Interviewer: The target is the UPF0301 protein NIDE3217 from Nitrospirota: MSIPLGKGILLVAAPALNDPNFRQTVVLLCEHGPEGALGVIVNRPTAMSISEALPQVPILEGQPHVLYSGGPVQTNQVMMLYRINQTPENSHQVFDGVCLGGDLEIMERILMEQPGKESFRAYLGYSGWGPGQLESEMQTGSWITLPADPSIVFEKEPTRIWSDIFLSLDDTSRHYADMPFDPSSN

The starting nanobody, numbered sequentially along its chain, is: QVQLVESGGGLVQAGGSLRLSCAASGLTISDYNMGWFRQAPGKEREFVAAILKIGFTFYADSVKGRFTISRDNSKNTQYLQMNSLKPEDTAVYYCAATGNWNVDEPSNYDYWGQGTQVTVSS

Designer: All structures and binding effects here are computed, not measured.

Interviewer: If we swap in leucine 52 to threonine and aspartate 104 to glutamate, does the binder hold on any differently?

Designer: Yes, it is predicted to lose hold. In CDR2, Thr52 gives up a faint contact with target Leu38 and Tyr126. In CDR3, the longer Glu104 still hydrogen-bonds to target Gln74, but loses aspartate's bond to that residue's backbone and its contact with Val73. Either edit could be responsible, and the start remains the reference.

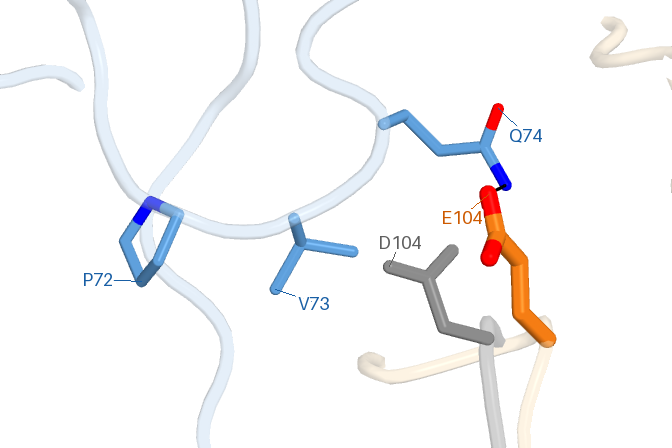
Aspartate 104 to glutamate beside target Val73 and Gln74, with the old side chain gray, the new one orange and target residues blue. Here and below, any dashes link polar atoms that lie close in one sampled model; a bond that most other predictions lack is treated as absent in the text.

Interviewer: Is phenylalanine 58 to glutamine predicted to bind more strongly?

Designer: No, it appears far weaker. This CDR2 ring lies against target Gln74, Gln77, Met79 and Tyr126. Glutamine yields no reliable placement of the binder, perhaps because it gives up that packing without supplying a substitute.

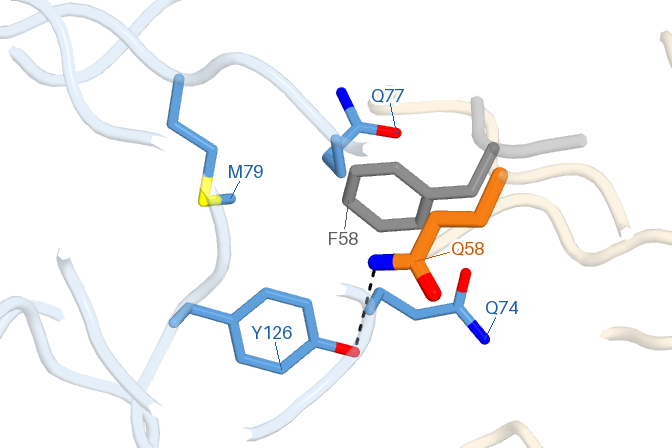
Phenylalanine 58 to glutamine, with target Gln74, Gln77, Met79 and Tyr126.

Interviewer: How do phenylalanine 56 to methionine and asparagine 100 to threonine change binding?

Designer: They sharply erode predicted binding. Met56 in CDR2 keeps the ring's hydrophobic patch, target Met79, Leu100 and Gly101. Thr100 in CDR3 loses target Gly130, and binder Asp104 slips off target Val73. The visible losses are in CDR3, though neither edit is isolated.

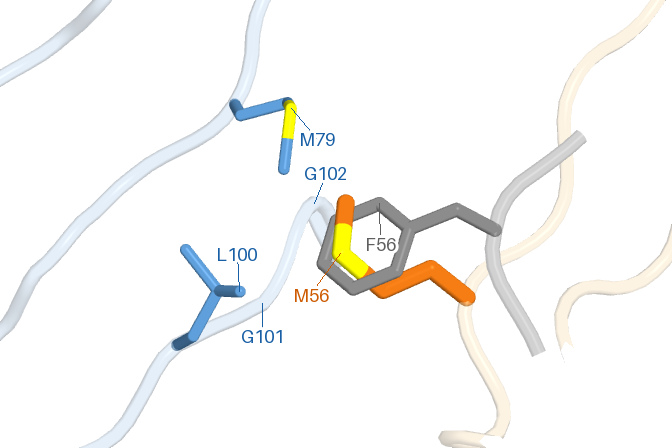
Phenylalanine 56 to methionine, with target Met79, Leu100 and Gly101.

Interviewer: Up, down or flat for tryptophan 101 to isoleucine?

Designer: Far down, in the prediction. This CDR3 tryptophan covers target Glu31, Gly36, Ala37, Leu38 and Gly128, while its backbone bonds to Tyr126. Glycine and alanine leave room for a broad ring, a space isoleucine probably cannot fill. No dependable complex emerges.

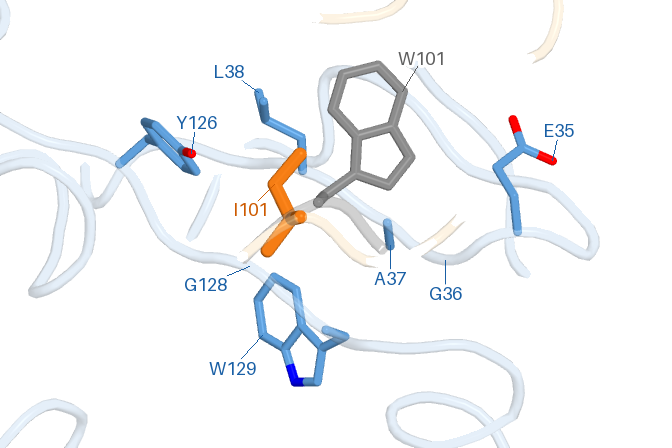
Tryptophan 101 to isoleucine, with target Gly36, Ala37, Leu38 and Gly128.

Interviewer: With asparagine 100 to leucine and asparagine 102 to isoleucine, does the hold change?

Designer: Yes, the modelled hold is much weaker. These asparagines flank binder Trp101 and touch target Gly130 and Val73, respectively. With both hydrophobic, the binder's position becomes uncertain. Their polar groups may help shape the loop.

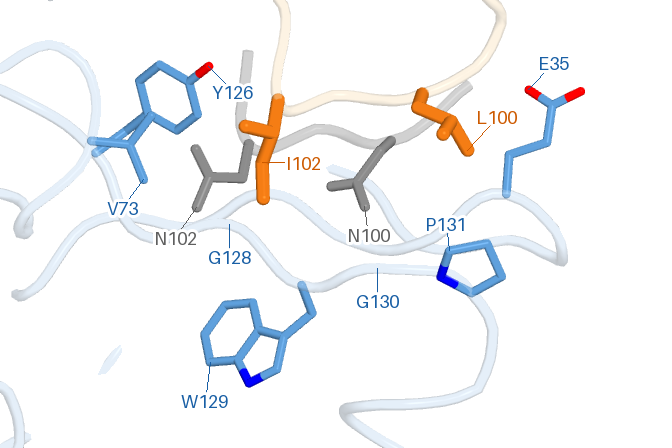
Asparagine 100 to leucine and asparagine 102 to isoleucine, with target Val73 and Gly130.

Interviewer: Are isoleucine 54 to leucine and valine 103 to isoleucine predicted to strengthen binding?

Designer: Yes, and this candidate becomes the reference. Residue 54 in CDR2 still rests on target His92, and residue 103 in CDR3 on target Gln74, while binder Asn100 gains target Pro131. These conservative edits may refine the fit, but their shares cannot be separated.

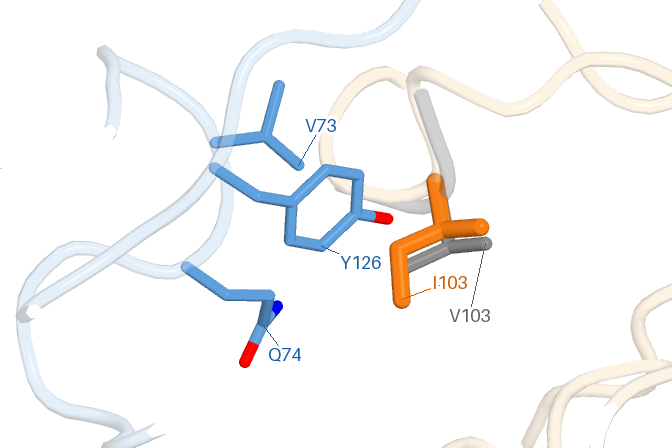
Valine 103 to isoleucine, with target Val73, Gln74 and Tyr126.

Interviewer: What do phenylalanine 58 to threonine and tyrosine 59 to lysine do to binding?

Designer: They erode it heavily in the model. Thr58 hydrogen-bonds to target Gln74 but no longer reaches Met79 or Tyr126. The backbone bond from residue 59, also in CDR2, moves from target Gln77 to Asn76. Binder Asn102 trades target Val73 for a bond to the Gly128 backbone. The new bonds apparently do not repay the lost packing.

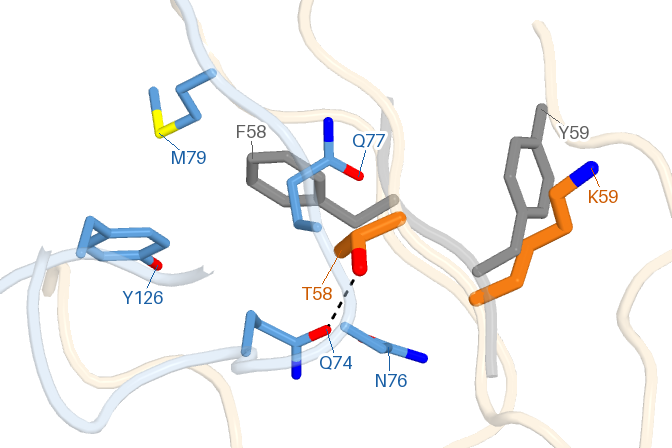
Phenylalanine 58 to threonine and tyrosine 59 to lysine, with target Gln74, Asn76 and Gln77.

Interviewer: Up, down or flat for phenylalanine 56 to isoleucine with tyrosine 59 to asparagine?

Designer: Flat, as predicted, so the reference stays. Ile56 keeps target Leu100 and Gly101 but loses Met79, and Asn59 preserves the backbone bond to target Gln77. Binder Asn100 also loses target Gly130 and Pro131, so some contacts seem dispensable here.

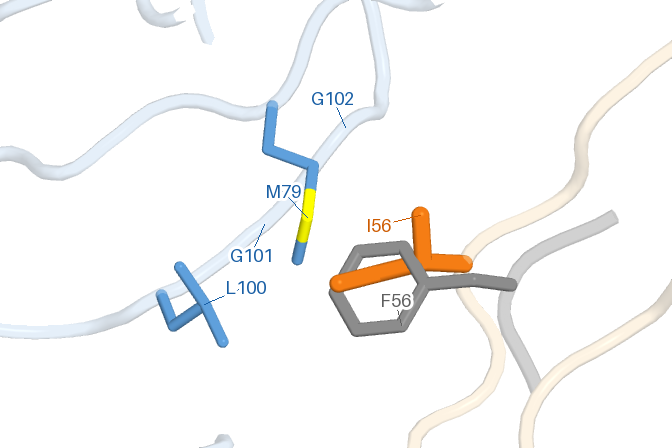
Phenylalanine 56 to isoleucine, with target Met79, Leu100 and Gly101.

Interviewer: If we swap in phenylalanine 58 to threonine alone, does the hold differ?

Designer: Yes, it is predicted to weaken. Threonine hydrogen-bonds to target Gln74 and Gln77 but again loses Met79 and Tyr126, and binder Asn102 leaves target Val73. The drop is smaller than with Lys59, suggesting that lysine adds a cost in that pairing.

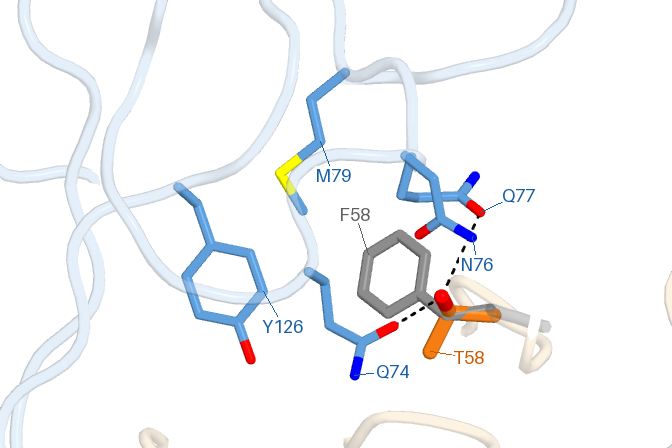
Phenylalanine 58 to threonine, with target Gln74, Gln77, Met79 and Tyr126.

Interviewer: Is lysine 53 to tyrosine expected to bind more strongly?

Designer: No, far more weakly. This CDR2 lysine forms a salt bridge with target Glu35, whereas neutral tyrosine only grazes Glu31 and Glu35. Binder Leu54 picks up target Glu31, which seems a poor exchange for the charge pair.

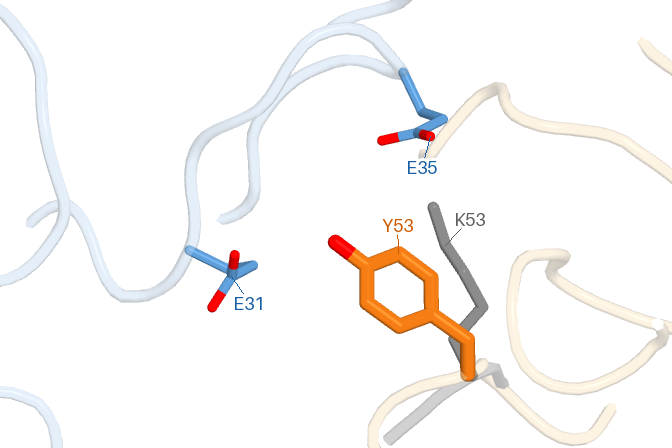
Lysine 53 to tyrosine, with target Glu31 and Glu35.

Interviewer: How does tyrosine 59 to aspartate change binding?

Designer: It leaves predicted binding about as is, and is not kept. The bond to target Gln77 comes from the binder's backbone, which aspartate supplies equally well.

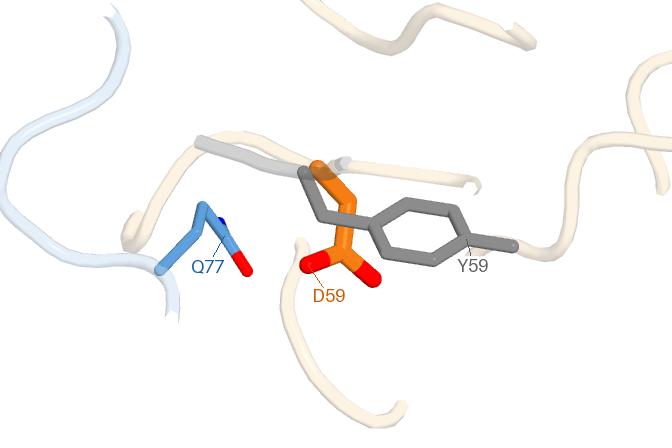
Tyrosine 59 to aspartate, with target Gln77.

Interviewer: Up, down or flat for isoleucine 103 to leucine?

Designer: Steeply down, by the computation. Isoleucine sits against target Gln74, but leucine merely brushes it, Val73 and Tyr126. Binder Asn100 and Asn102 also lose target Gly130 and Val73. Valine and isoleucine both branch next to the backbone, which may keep this loop in shape.

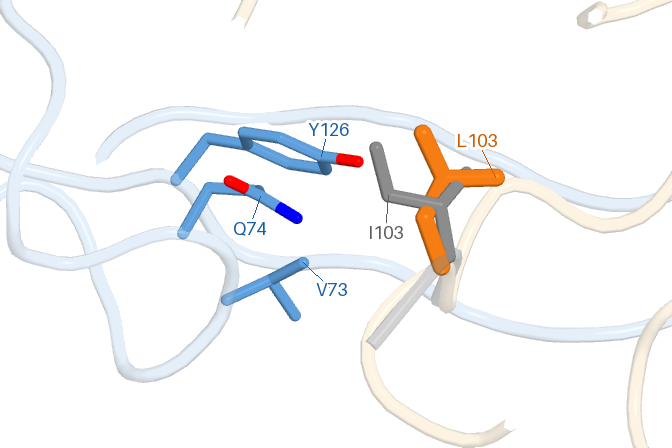
Isoleucine 103 to leucine, with target Val73, Gln74 and Tyr126.

Interviewer: Does tyrosine 59 to arginine make the binder hold on differently?

Designer: Not really; the prediction matches the reference, which stays. The backbone bond to target Gln77 persists, so either charge seems tolerated here.

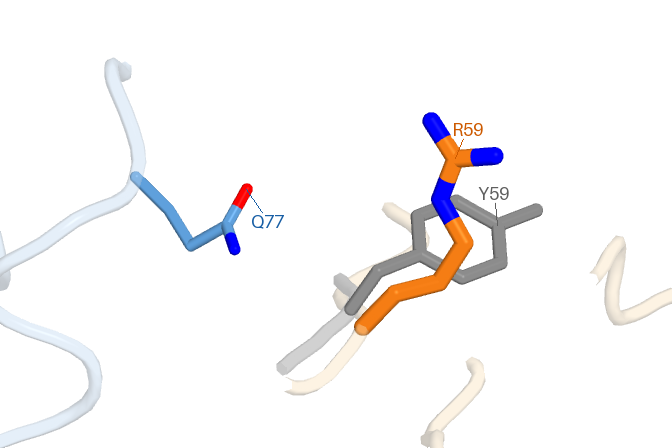
Tyrosine 59 to arginine, with target Gln77.

Interviewer: Is tryptophan 101 to isoleucine with aspartate 104 to proline predicted to bind more strongly?

Designer: No, much more weakly, with no trustworthy binding arrangement. Proline cannot reproduce aspartate's side-chain bonding to target Gln74. But removing the tryptophan was already very costly alone, so proline's own effect is unknown.

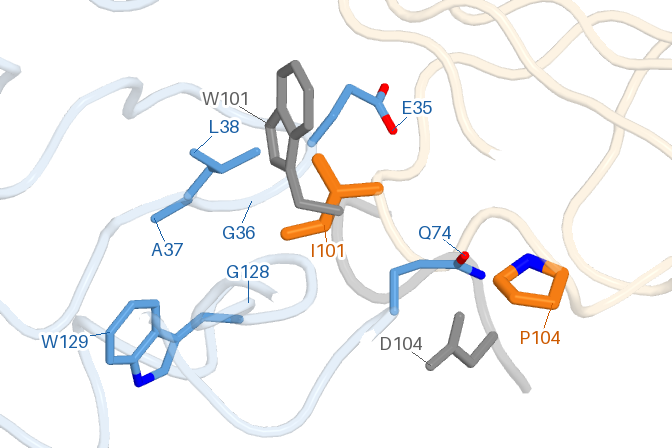
Tryptophan 101 to isoleucine and aspartate 104 to proline, with target Leu38, Gln74 and Gly128.

Interviewer: How do leucine 52 to tyrosine and phenylalanine 58 to lysine affect binding?

Designer: They greatly erode it in the model, which finds no settled placement. Tyrosine adds bulk where leucine skims target Leu38 and Tyr126, and lysine brings charge where the ring meets target Met79 and Tyr126. Either could disrupt the fit.

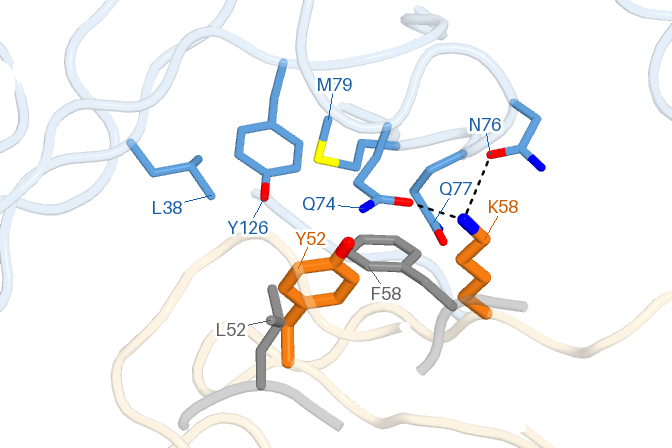
Phenylalanine 58 to lysine and leucine 52 to tyrosine, with target Leu38, Met79 and Tyr126.

Interviewer: Up, down or flat for tyrosine 59 to leucine?

Designer: Up, in the prediction, making this candidate the reference. The backbone bond to target Gln77 is unchanged, so the contacts do not explain the gain.

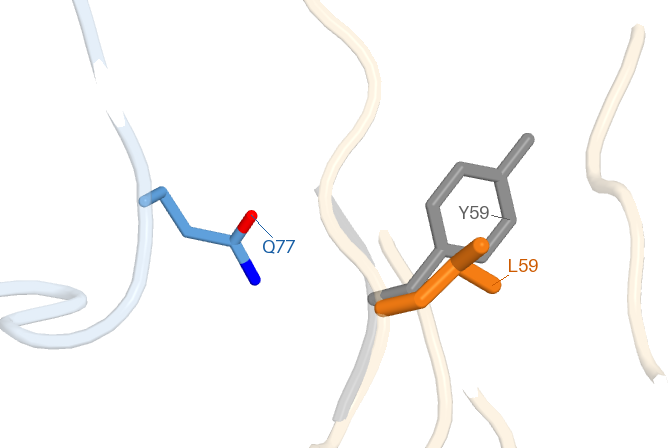
Tyrosine 59 to leucine, with target Gln77.

Interviewer: If we swap in lysine 53 to asparagine, does the hold change?

Designer: Yes, it is predicted to fall sharply. Shorter and uncharged, asparagine loses the salt bridge to target Glu35 and finds no lasting partner. As with tyrosine, the missing positive charge is a likely cause.

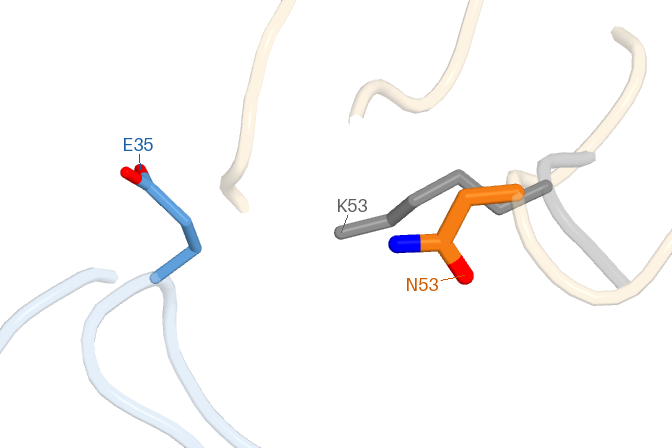
Lysine 53 to asparagine, with target Glu35.

Interviewer: Is phenylalanine 58 to asparagine with proline 106 to leucine predicted to bind more strongly?

Designer: Yes, and it becomes the reference. Asn58 leaves target Met79 and Tyr126, but hydrogen-bonds to Gln74 and Asn76 and lies against Asn76 and Gln77. Binder Leu52 now settles on target Tyr126, the Thr57 backbone bonds to target Gln77, and the Leu59 backbone switches to target Asn76. This network may replace the ring's packing. Residue 106 in CDR3 has no stable target contact either way, but could alter the loop, so neither edit alone gets the credit.

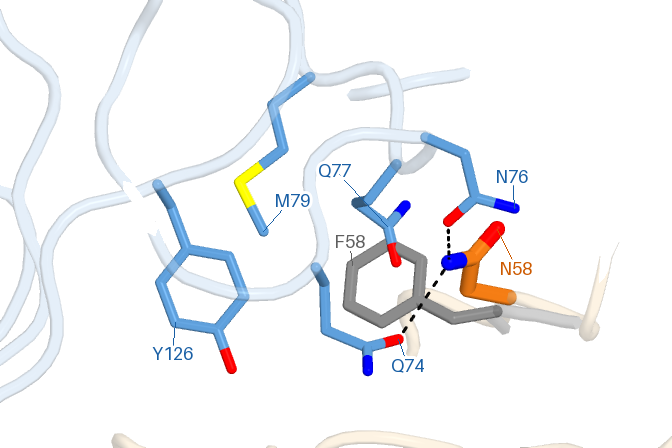
Phenylalanine 58 to asparagine, with target Gln74, Asn76 and Gln77.

Interviewer: Which candidate is best overall?

Designer: That last one, carrying Leu54, Asn58, Leu59, Ile103 and Leu106. Its modelled interface is confident, and it is predicted to bind far better than the start: QVQLVESGGGLVQAGGSLRLSCAASGLTISDYNMGWFRQAPGKEREFVAAILKLGFTNLADSVKGRFTISRDNSKNTQYLQMNSLKPEDTAVYYCAATGNWNIDELSNYDYWGQGTQVTVSS

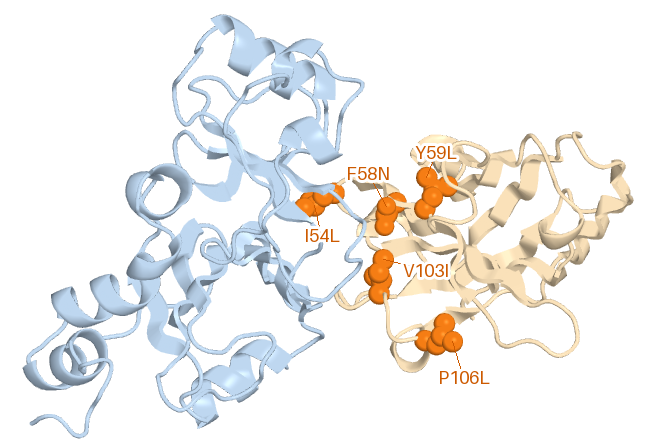
The final complex, with the target pale blue, the binder pale orange and side chains that differ from the start as orange spheres.

Interviewer: What does this target want from a binder?

Designer: The predictions favor a broad ring at binder position 101, over target Gly36, Ala37, Leu38 and Gly128. Hydrophobic binder residues 52, 54 and 56 meet target Tyr126, His92 and the Met79–Leu100 patch, respectively.

The target's polar Gln74, Asn76 and Gln77 suit hydrogen bonding, supplied by binder Asn58, Asp104, the backbones of 57 and 59, and framework Asp61 and Lys64. Binder Phe47 and Ile103 add packing on target Gln74. Position 59 is tolerant, with leucine favored. Position 58 is selective, favoring phenylalanine, or asparagine together with Leu106.

The predictions also favor keeping Lys53, although its salt bridge is not among the final design's contacts. They argue against shrinking Trp101, placing leucine at 103, or using glutamine or threonine at 58. Less certainly, since those edits came in pairs, they discourage replacing Asn100, Asn102 or Asp104.